# A Minibinder on a Development/Cell Death Domain, Swap by Swap

Let's begin with our starting design, a 79-residue minibinder, and how it sits on its target, a development/cell death domain-containing protein from Pentapetalae.

The target sequence: MNGSSRTTRGLWKDQFGGVIFGCKKTTINECLYKNLFGLPSSHFAYVKKIKPGLPVFLFNYTDRTLLGIFEAVSSGQMNIDPCAWTSEGYKTPFPAQVHHKPLG

The starting binder: MPPGFELTIDKSGNAKFKITDDKSSFSSKVKQTSDPGTVKLIIQLDDGEELEIDMKINSDGELDASVYKSKNKKKFKII

Backbone model:
């Protein structure tokens, strides 16, 4: 679960407190270096709700570690970096993106 | 680029929490419930907001989690 974290029908919208993005050992350094998190396009409905200041988190599936706390510095949008997390200019598999900084 | 904390959930469902930034602008509490593999992380922000992160890693290794905002609970501290 990479952002919504609702496994059942919908949470109460007023309780939406943040978004958890995913990464792997092979992608985490780029996430942190570029200050960029991303999700597959199928999750854009969630990512587009992100506004500057919203808490965001990063879960590394390789070592099962949640990292936080970051905050969004952009609205969630498609293709901030259209080639992120790929080699040789291929399209990113995670185009629903946000820029981040440490919370505070 | 310190994120502030790391929370690792091992394959047995045990949580290890680590502060990674000495300049914490929040306080936090990790509570493992009586339901194995379910972890709650509660974060008190400086502005008085509280975040609750409910996490479970299912048998397929997927993270099932929710992040909630709640009312001001400035009295809650973990340290």
């Amino acid at each position: 679960m990479n952002g919504s974290s609702r496994t059942t029908r919908g949470l109460w919208k007023d309780q939406f407190g943040g978004v958890i993005f995913g990464c792997k050992k092979t992608t985490i350094n780029e996430c942190l270096y570029k200050n960029l998190f991303g999700l597959p396009s199928s999750h854009f409905a969630y990512v587009k709700k992100i506004k500057p200041g919203l808490p965001v988190f990063l879960f590394n599936y390789t070592d099962r570690t949640l990292l936080g706390i970051f905050e969004a510095v952009s609205s969630g949008q498609m293709n901030i970096d259209p080639c992120a997390w790929t080699s040789e200019g291929y399209k990113t598999p995670f185009p629903a993106q946000v820029h981040h900084k440490p919370l505070g | 680029m310190p994120p502030g904390f790391e929370l690792t959930i091992d394959k047995s469902g045990n949580a290890k929490f680590k502060i990674t930034d000495d300049k914490s602008s929040f306080s936090s509490k990790v509570k493992q419930t009586s339901d194995p593999g379910t972890v709650k992380l509660i974060i008190q922000l400086d502005d008085g907001e509280e975040l609750e992160i409910d996490m479970k890693i299912n048998s397929d290794g997927e993270l099932d989690a929710s992040v909630y905002k709640s009312k001001n609970k400035k009295k809650f501290k973990i340290i």

The binder's first strand runs alongside a target strand, making backbone hydrogen bonds to target Arg64, Leu66 and Gly68. Its sixth strand makes backbone bonds to target Gln15 and Gly17. Between them, binder side chains cover a hydrophobic surface that includes target Ile20, Phe57, Phe59 and Leu66.

Every structure and binding effect we'll discuss is computed, not measured, and may be mistaken. We compare each mutant with the current lead, which at first is the starting design. Residues belong to the binder unless I call them the target's.

## 1. Positions 4, 57 and 75

Our first mutant swaps Gly4 to His, Ile57 to Val and Lys75 to Ser. Gly4 makes a backbone bond to target Gly68, Ile57 rests on target Arg64, and Lys75 has no lasting contact.

Predicted affinity rises, so all three swaps enter the current lead. His4 keeps the backbone bond, leans on target Ile69 and hydrogen-bonds to the backbone of target Leu103. Val57 meets target Phe59, Asn58 gains a backbone bond to target Arg64, and Ser75 stays clear. Histidine offers a side chain where glycine has none, which plausibly helps, though we can't credit it alone.

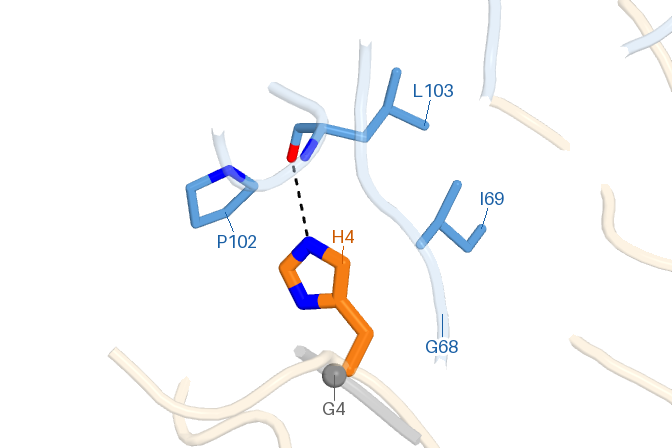
Gly4 to His beside target Gly68, Ile69, Pro102 and Leu103, with old side chains gray, new ones orange and target residues blue. Each close-up shows one of several predicted models, with close polar atoms joined by dashes; the discussion ignores those that don't recur across predictions.

## 2. Positions 5, 57 and 59

Next come Phe5 to Ser, Val57 to Phe and Ser59 to Met. Phe5, on the first strand, nestles among target Phe57 and Leu66 through Ile69. Val57 touches target Phe59, while Ser59 grazes target Arg64.

The calculation strongly disfavors this mutant and finds no reliable binding position, so we have no new contacts to inspect. Serine probably leaves the space of the Phe5 ring empty, and the two bulkier swaps may add crowding.

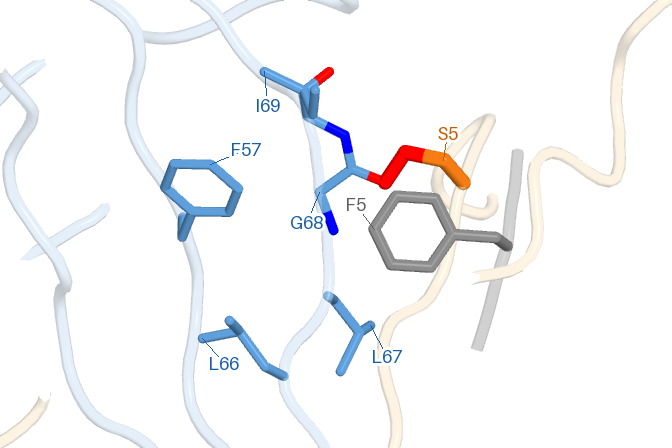
Phe5 to Ser among target Phe57, Leu66, Leu67, Gly68 and Ile69.

## 3. Positions 53, 65 and 67

Now we take Ile53 to Leu, Ala65 to Val and Val67 to Ala. Ile53 contacts target Phe57 and Leu66, and Ala65 brushes target Ile20. Val67, on the sixth strand, makes a backbone bond to target Gly17 and sits against target Gly18, Ile20 and Phe57.

This one is predicted to bind far worse, and the binder shifts. Ala67 loses its hold, Leu53 keeps only target Phe57, and Val65 presses on target Ile20. Alanine may be too small to fill the space valine occupies.

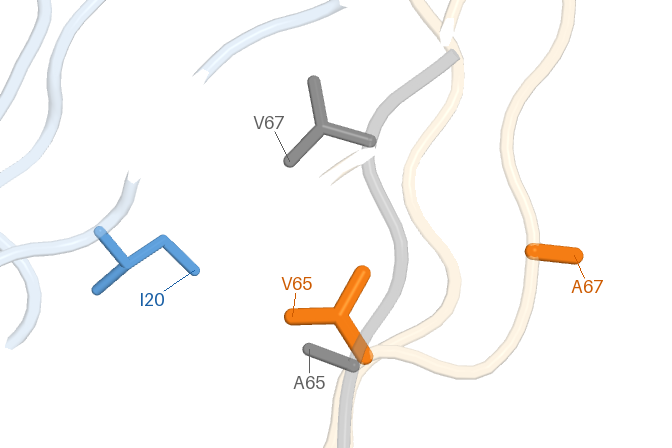
Val67 to Ala and Ala65 to Val near target Ile20, with the two binders overlaid.

## 4. Positions 5, 9 and 53

Here Phe5 to Ser joins Ile9 to Gln and Ile53 to Met. Phe5 and Ile53 both touch target Phe57 and Leu66, while Ile9 bonds to target Arg64 through its backbone.

The mutant comes out far behind in the prediction, with no dependable placement. Losing the ring is again a suspect. So is losing two isoleucines, whose branching next to the backbone suits a strand.

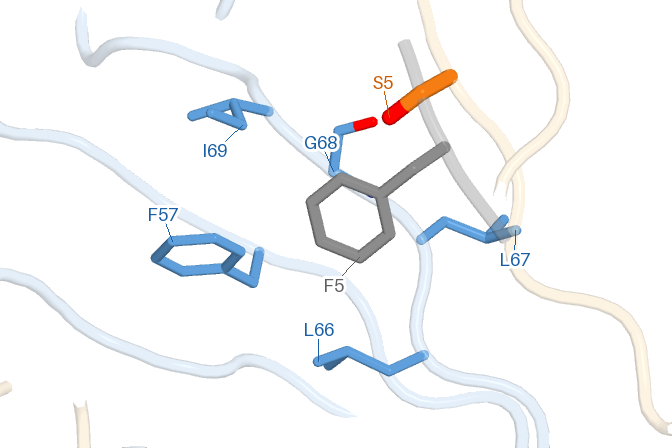
Phe5 to Ser, overlaid on the current lead beside target Phe57 and Leu66 through Ile69.

## 5. Positions 7, 8 and 61

Consider Leu7 to Gln, Thr8 to Ile and Gly61 to Ala. Leu7 pairs its backbone with target Leu66, Thr8 hydrogen-bonds to target Thr65, and Gly61 skims target Phe59, Tyr61 and Arg64.

Predicted affinity falls sharply, and the binder's position becomes uncertain. Isoleucine lacks threonine's hydroxyl, and glutamine makes a greasy position polar. Either could unsettle the strand pairing.

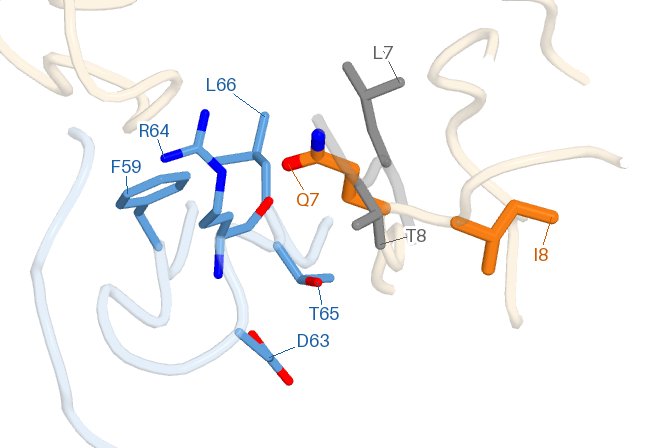
Leu7 to Gln and Thr8 to Ile near target Phe59 and Asp63 through Leu66.

## 6. Positions 61, 68 and 69

On the sixth strand, we swap Gly61 to Asp, Tyr68 to Phe and Lys69 to Phe. Gly61 is only lightly engaged, Tyr68 lies on target Leu11 and Gln15, and Lys69 makes a backbone bond to target Gln15.

Predicted affinity is essentially unchanged, and the current lead stays. Asp61 forms a salt bridge with target Lys24. Phe69 keeps the backbone bond and reaches target Phe16, Gly17 and Pro55. But Phe68 retains only target Gln15, Ile53 leaves target Leu66, and Asn58 loses its bond. Perhaps gains and losses cancel.

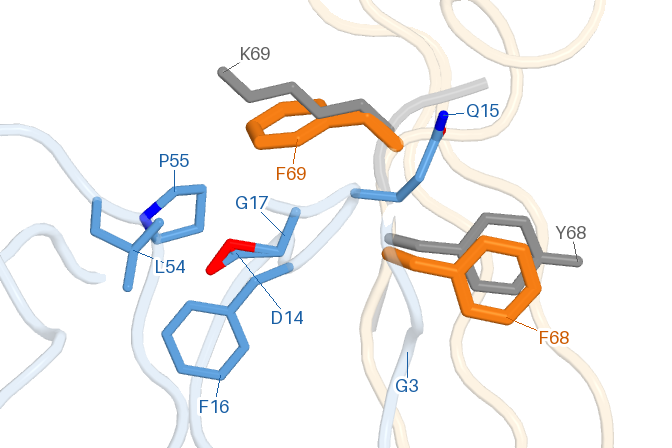
Lys69 to Phe and Tyr68 to Phe near target Gln15, Phe16, Gly17 and Pro55.

## 7. Positions 51, 63 and 64

This mutant carries Leu51 to Asp, Leu63 to Val and Asp64 to Glu. Leu51 rests on target Pro55, Leu63 spans target Ile20, Phe59 and Tyr61, and Asp64 makes no stable contact.

It is predicted to bind much more weakly, in a shifted position. Asp51 comes away, Val63 reaches only target Phe59, Glu64 remains unengaged, and Val67 loses its backbone bond. A charge and a shorter side chain both seem poor matches for this nonpolar surface.

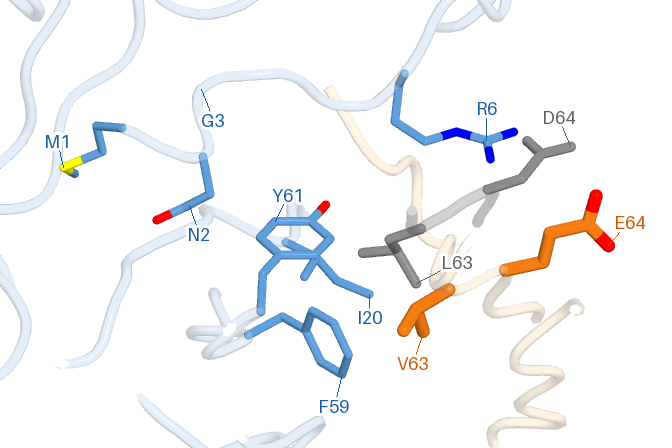
Leu63 to Val and Asp64 to Glu near target Ile20, Phe59 and Tyr61.

## 8. Positions 1, 3 and 6

At the amino terminus we have Met1 to Leu, Pro3 to Val and Glu6 to Gln. Met1 touches target Pro102, Pro3 touches target Leu67 and Phe70, and Glu6 lies across target Thr65 and Leu67.

The calculation favors this mutant, and it becomes the current lead with all three swaps. Leu1 makes only glancing contact, Val3 keeps target Phe70, and Gln6 keeps target Leu67. Ser59 gains a backbone bond to target Arg64, while Ile53 and Tyr68 lose some packing. Removing a charge beside a leucine might help, but the contacts don't clearly explain the gain.

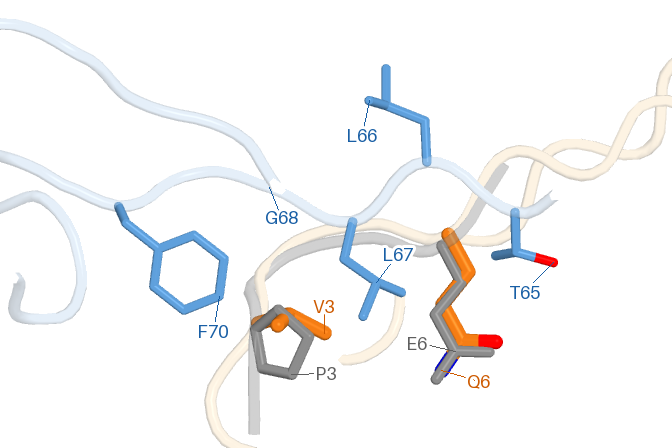
Pro3 to Val and Glu6 to Gln along target Thr65 through Gly68 and Phe70.

## 9. Positions 5, 10 and 55

Let's look at Phe5 to Asn, Asp10 to Gln and Met55 to Val. Phe5 occupies its hydrophobic niche, Asp10 makes a backbone bond to target Arg64, and Met55 reaches target Leu66.

Predicted affinity falls steeply, and no trustworthy complex emerges. Asparagine, like serine, is probably too small and polar to replace the ring, and valine may fall short of target Leu66.

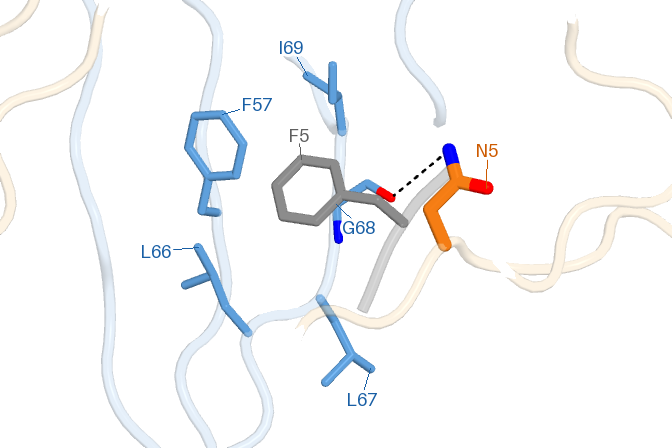
Phe5 to Asn among target Phe57 and Leu66 through Ile69.

## 10. Positions 5, 41 and 53

What about Phe5 to Leu, with Leu41 to Gln and Ile53 to Val? Phe5 and Ile53 share target Phe57, and Leu41, on the fourth strand, just reaches target Leu66.

This combination is heavily disfavored by the calculation, which cannot place it with confidence. Leucine is hydrophobic, so the flat shape of the ring may matter too. However, a polar Gln41 could also disturb the binder's own fold.

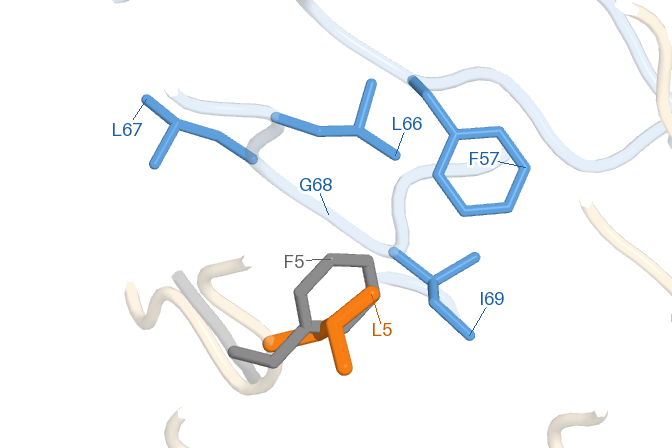
Phe5 to Leu among target Phe57 and Leu66 through Ile69.

## 11. Positions 2, 5 and 11

Now the swaps are Pro2 to Met, Phe5 to Tyr and Lys11 to Trp. Pro2 brushes target Phe70 and Pro102, Phe5 fills its usual niche, and Lys11 lies against target Arg64.

The mutant is predicted to bind much worse, and its placement is unresolved. Tyrosine keeps the ring, but its hydroxyl may find neither room nor a partner. The bulky tryptophan could also be responsible.

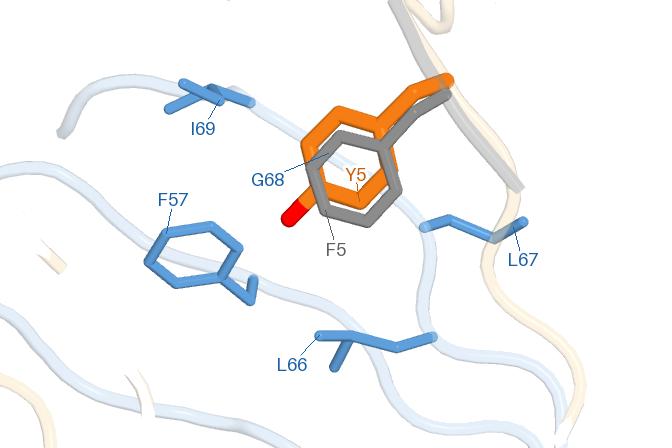
Phe5 to Tyr among target Phe57 and Leu66 through Ile69.

## 12. Positions 60, 65 and 72

We turn to Asp60 to Ser, Ala65 to Gly and Asn72 to Ala. Asp60 grazes target Arg64, Ala65 grazes target Ile20, and Asn72 has no regular partner.

The prediction comes out about level, so we keep the current lead. The new residues are just as lightly involved, although Leu45 picks up target Leu103 and Met55 picks up target Phe59. The old side chains apparently contribute little.

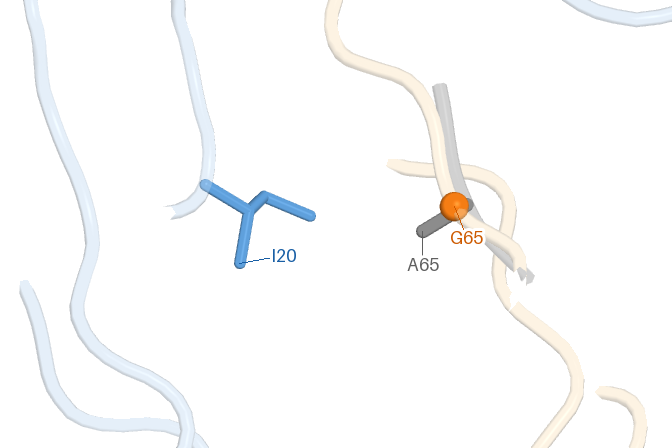
Ala65 to Gly beside target Ile20.

## 13. Positions 67, 68 and 69

Three neighbors change together: Val67 to Thr, Tyr68 to Ser and Lys69 to Leu. Val67 and Lys69 make the backbone bonds to target Gly17 and Gln15, respectively, while Tyr68 now only skims those residues.

In the prediction, this mutant ends up far behind. Both backbone bonds disappear. Thr67 packs only against target Gly17, Leu69 scarcely reaches it, and Ser68 loses touch. Threonine has valine's shape, but its hydroxyl likely suits target Ile20 and Phe57 poorly.

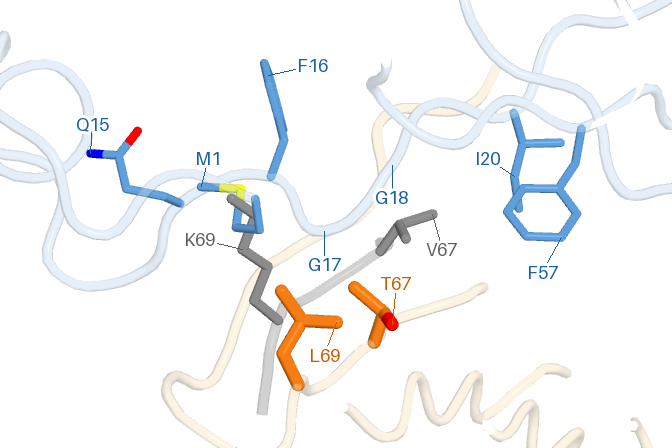
Val67 to Thr and Lys69 to Leu near target Gln15 through Gly18, Ile20 and Phe57.

## 14. Positions 9, 41 and 63

Here we have Ile9 to Leu, Leu41 to Phe and Leu63 to Ile. Ile9 bonds to target Arg64, Leu41 brushes target Leu66, and Leu63 covers target Ile20, Phe59 and Tyr61.

Predicted affinity falls a long way, with no convincing binding position. Every swap stays hydrophobic, so I'd suspect shape: the branching moves at positions 9 and 63, and position 41 grows.

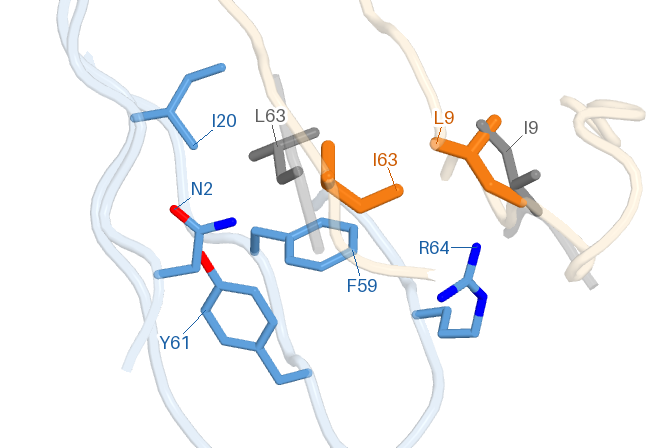
Leu63 to Ile and Ile9 to Leu near target Ile20, Phe59, Tyr61 and Arg64.

## 15. Positions 9, 68 and 69

This mutant combines Ile9 to Lys, Tyr68 to Arg and Lys69 to Ser. Ile9 and Lys69 make backbone bonds to target Arg64 and Gln15, respectively, and Tyr68 lightly touches target Gln15 and Gly17.

It is predicted to bind far more weakly, without a settled position. Lysine, like glutamine and leucine before it, lacks isoleucine's branching next to the backbone and may support the strand less well. Changes to the sixth strand could compound that.

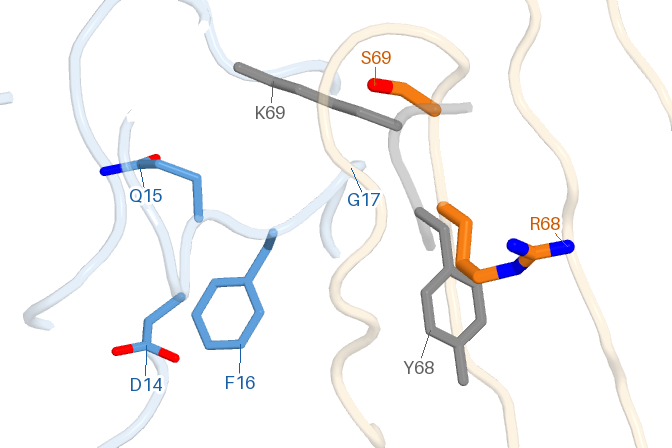
Tyr68 to Arg and Lys69 to Ser beside target Asp14 through Gly17.

## 16. Positions 3, 55 and 68

Take Val3 to Ile, Met55 to Thr and Tyr68 to Ser. Val3 rests on target Phe70, Met55 rests on target Leu66, and Tyr68 skims target Gln15 and Gly17.

The calculation disfavors this mutant by a wide margin. Ile3 moves to target Leu67, Thr55 hardly reaches target Leu66, and Ser68 remains marginal. Ile43 leaves target Phe57, and Asn58 and Ser59 lose their bonds to target Arg64. As with valine, a short side chain at position 55 may leave a gap.

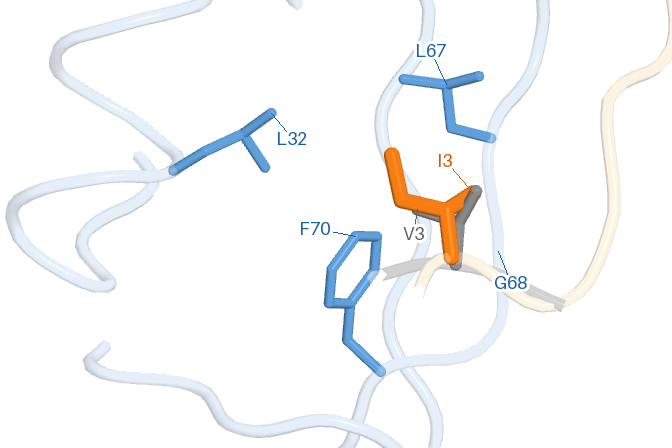
Val3 to Ile near target Leu32, Leu67, Gly68 and Phe70.

## What this target wants

Our best design is mutant 8, which carries Leu1, Val3, His4, Gln6, Val57 and Ser75. It is predicted to bind more tightly than the starting design, with a confidently modelled interface.

The final sequence: LPVHFQLTIDKSGNAKFKITDDKSSFSSKVKQTSDPGTVKLIIQLDDGEELEIDMKVNSDGELDASVYKSKNKKSFKII

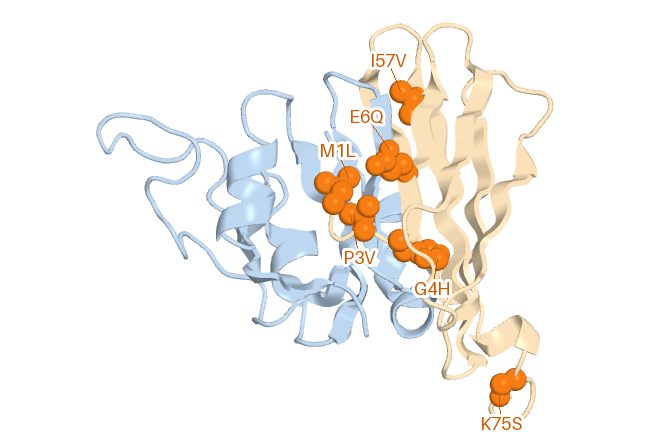
The final complex, with the target pale blue, the binder pale orange and side chains that differ from the start as orange spheres.

Because swaps always come in groups, our lessons about single positions are inferences. The predictions favor backbone bonds on both sides of the interface: the first strand along target Arg64 to Gly68, and the sixth against target Gln15 and Gly17. Along the first, they favor keeping nonpolar Leu7, the hydroxyl of Thr8 and branched Ile9.

Between the strands, they favor closely fitted hydrophobic side chains. That means a phenylalanine ring at position 5 and isoleucine at 53 against target Phe57, a long methionine at 55 for target Leu66, leucine at 63 for target Phe59 and Tyr61, and valine at 67 for target Ile20.

The edges leave more freedom. Histidine at 4 and neutral glutamine at 6 belong to favored mutants, and phenylalanine is tolerated at 68 and 69, though mutants with serine or arginine at 68 fare badly. Above all, the predictions argue against shortening the central side chains, making them polar, or assuming that one hydrophobic shape can stand in for another.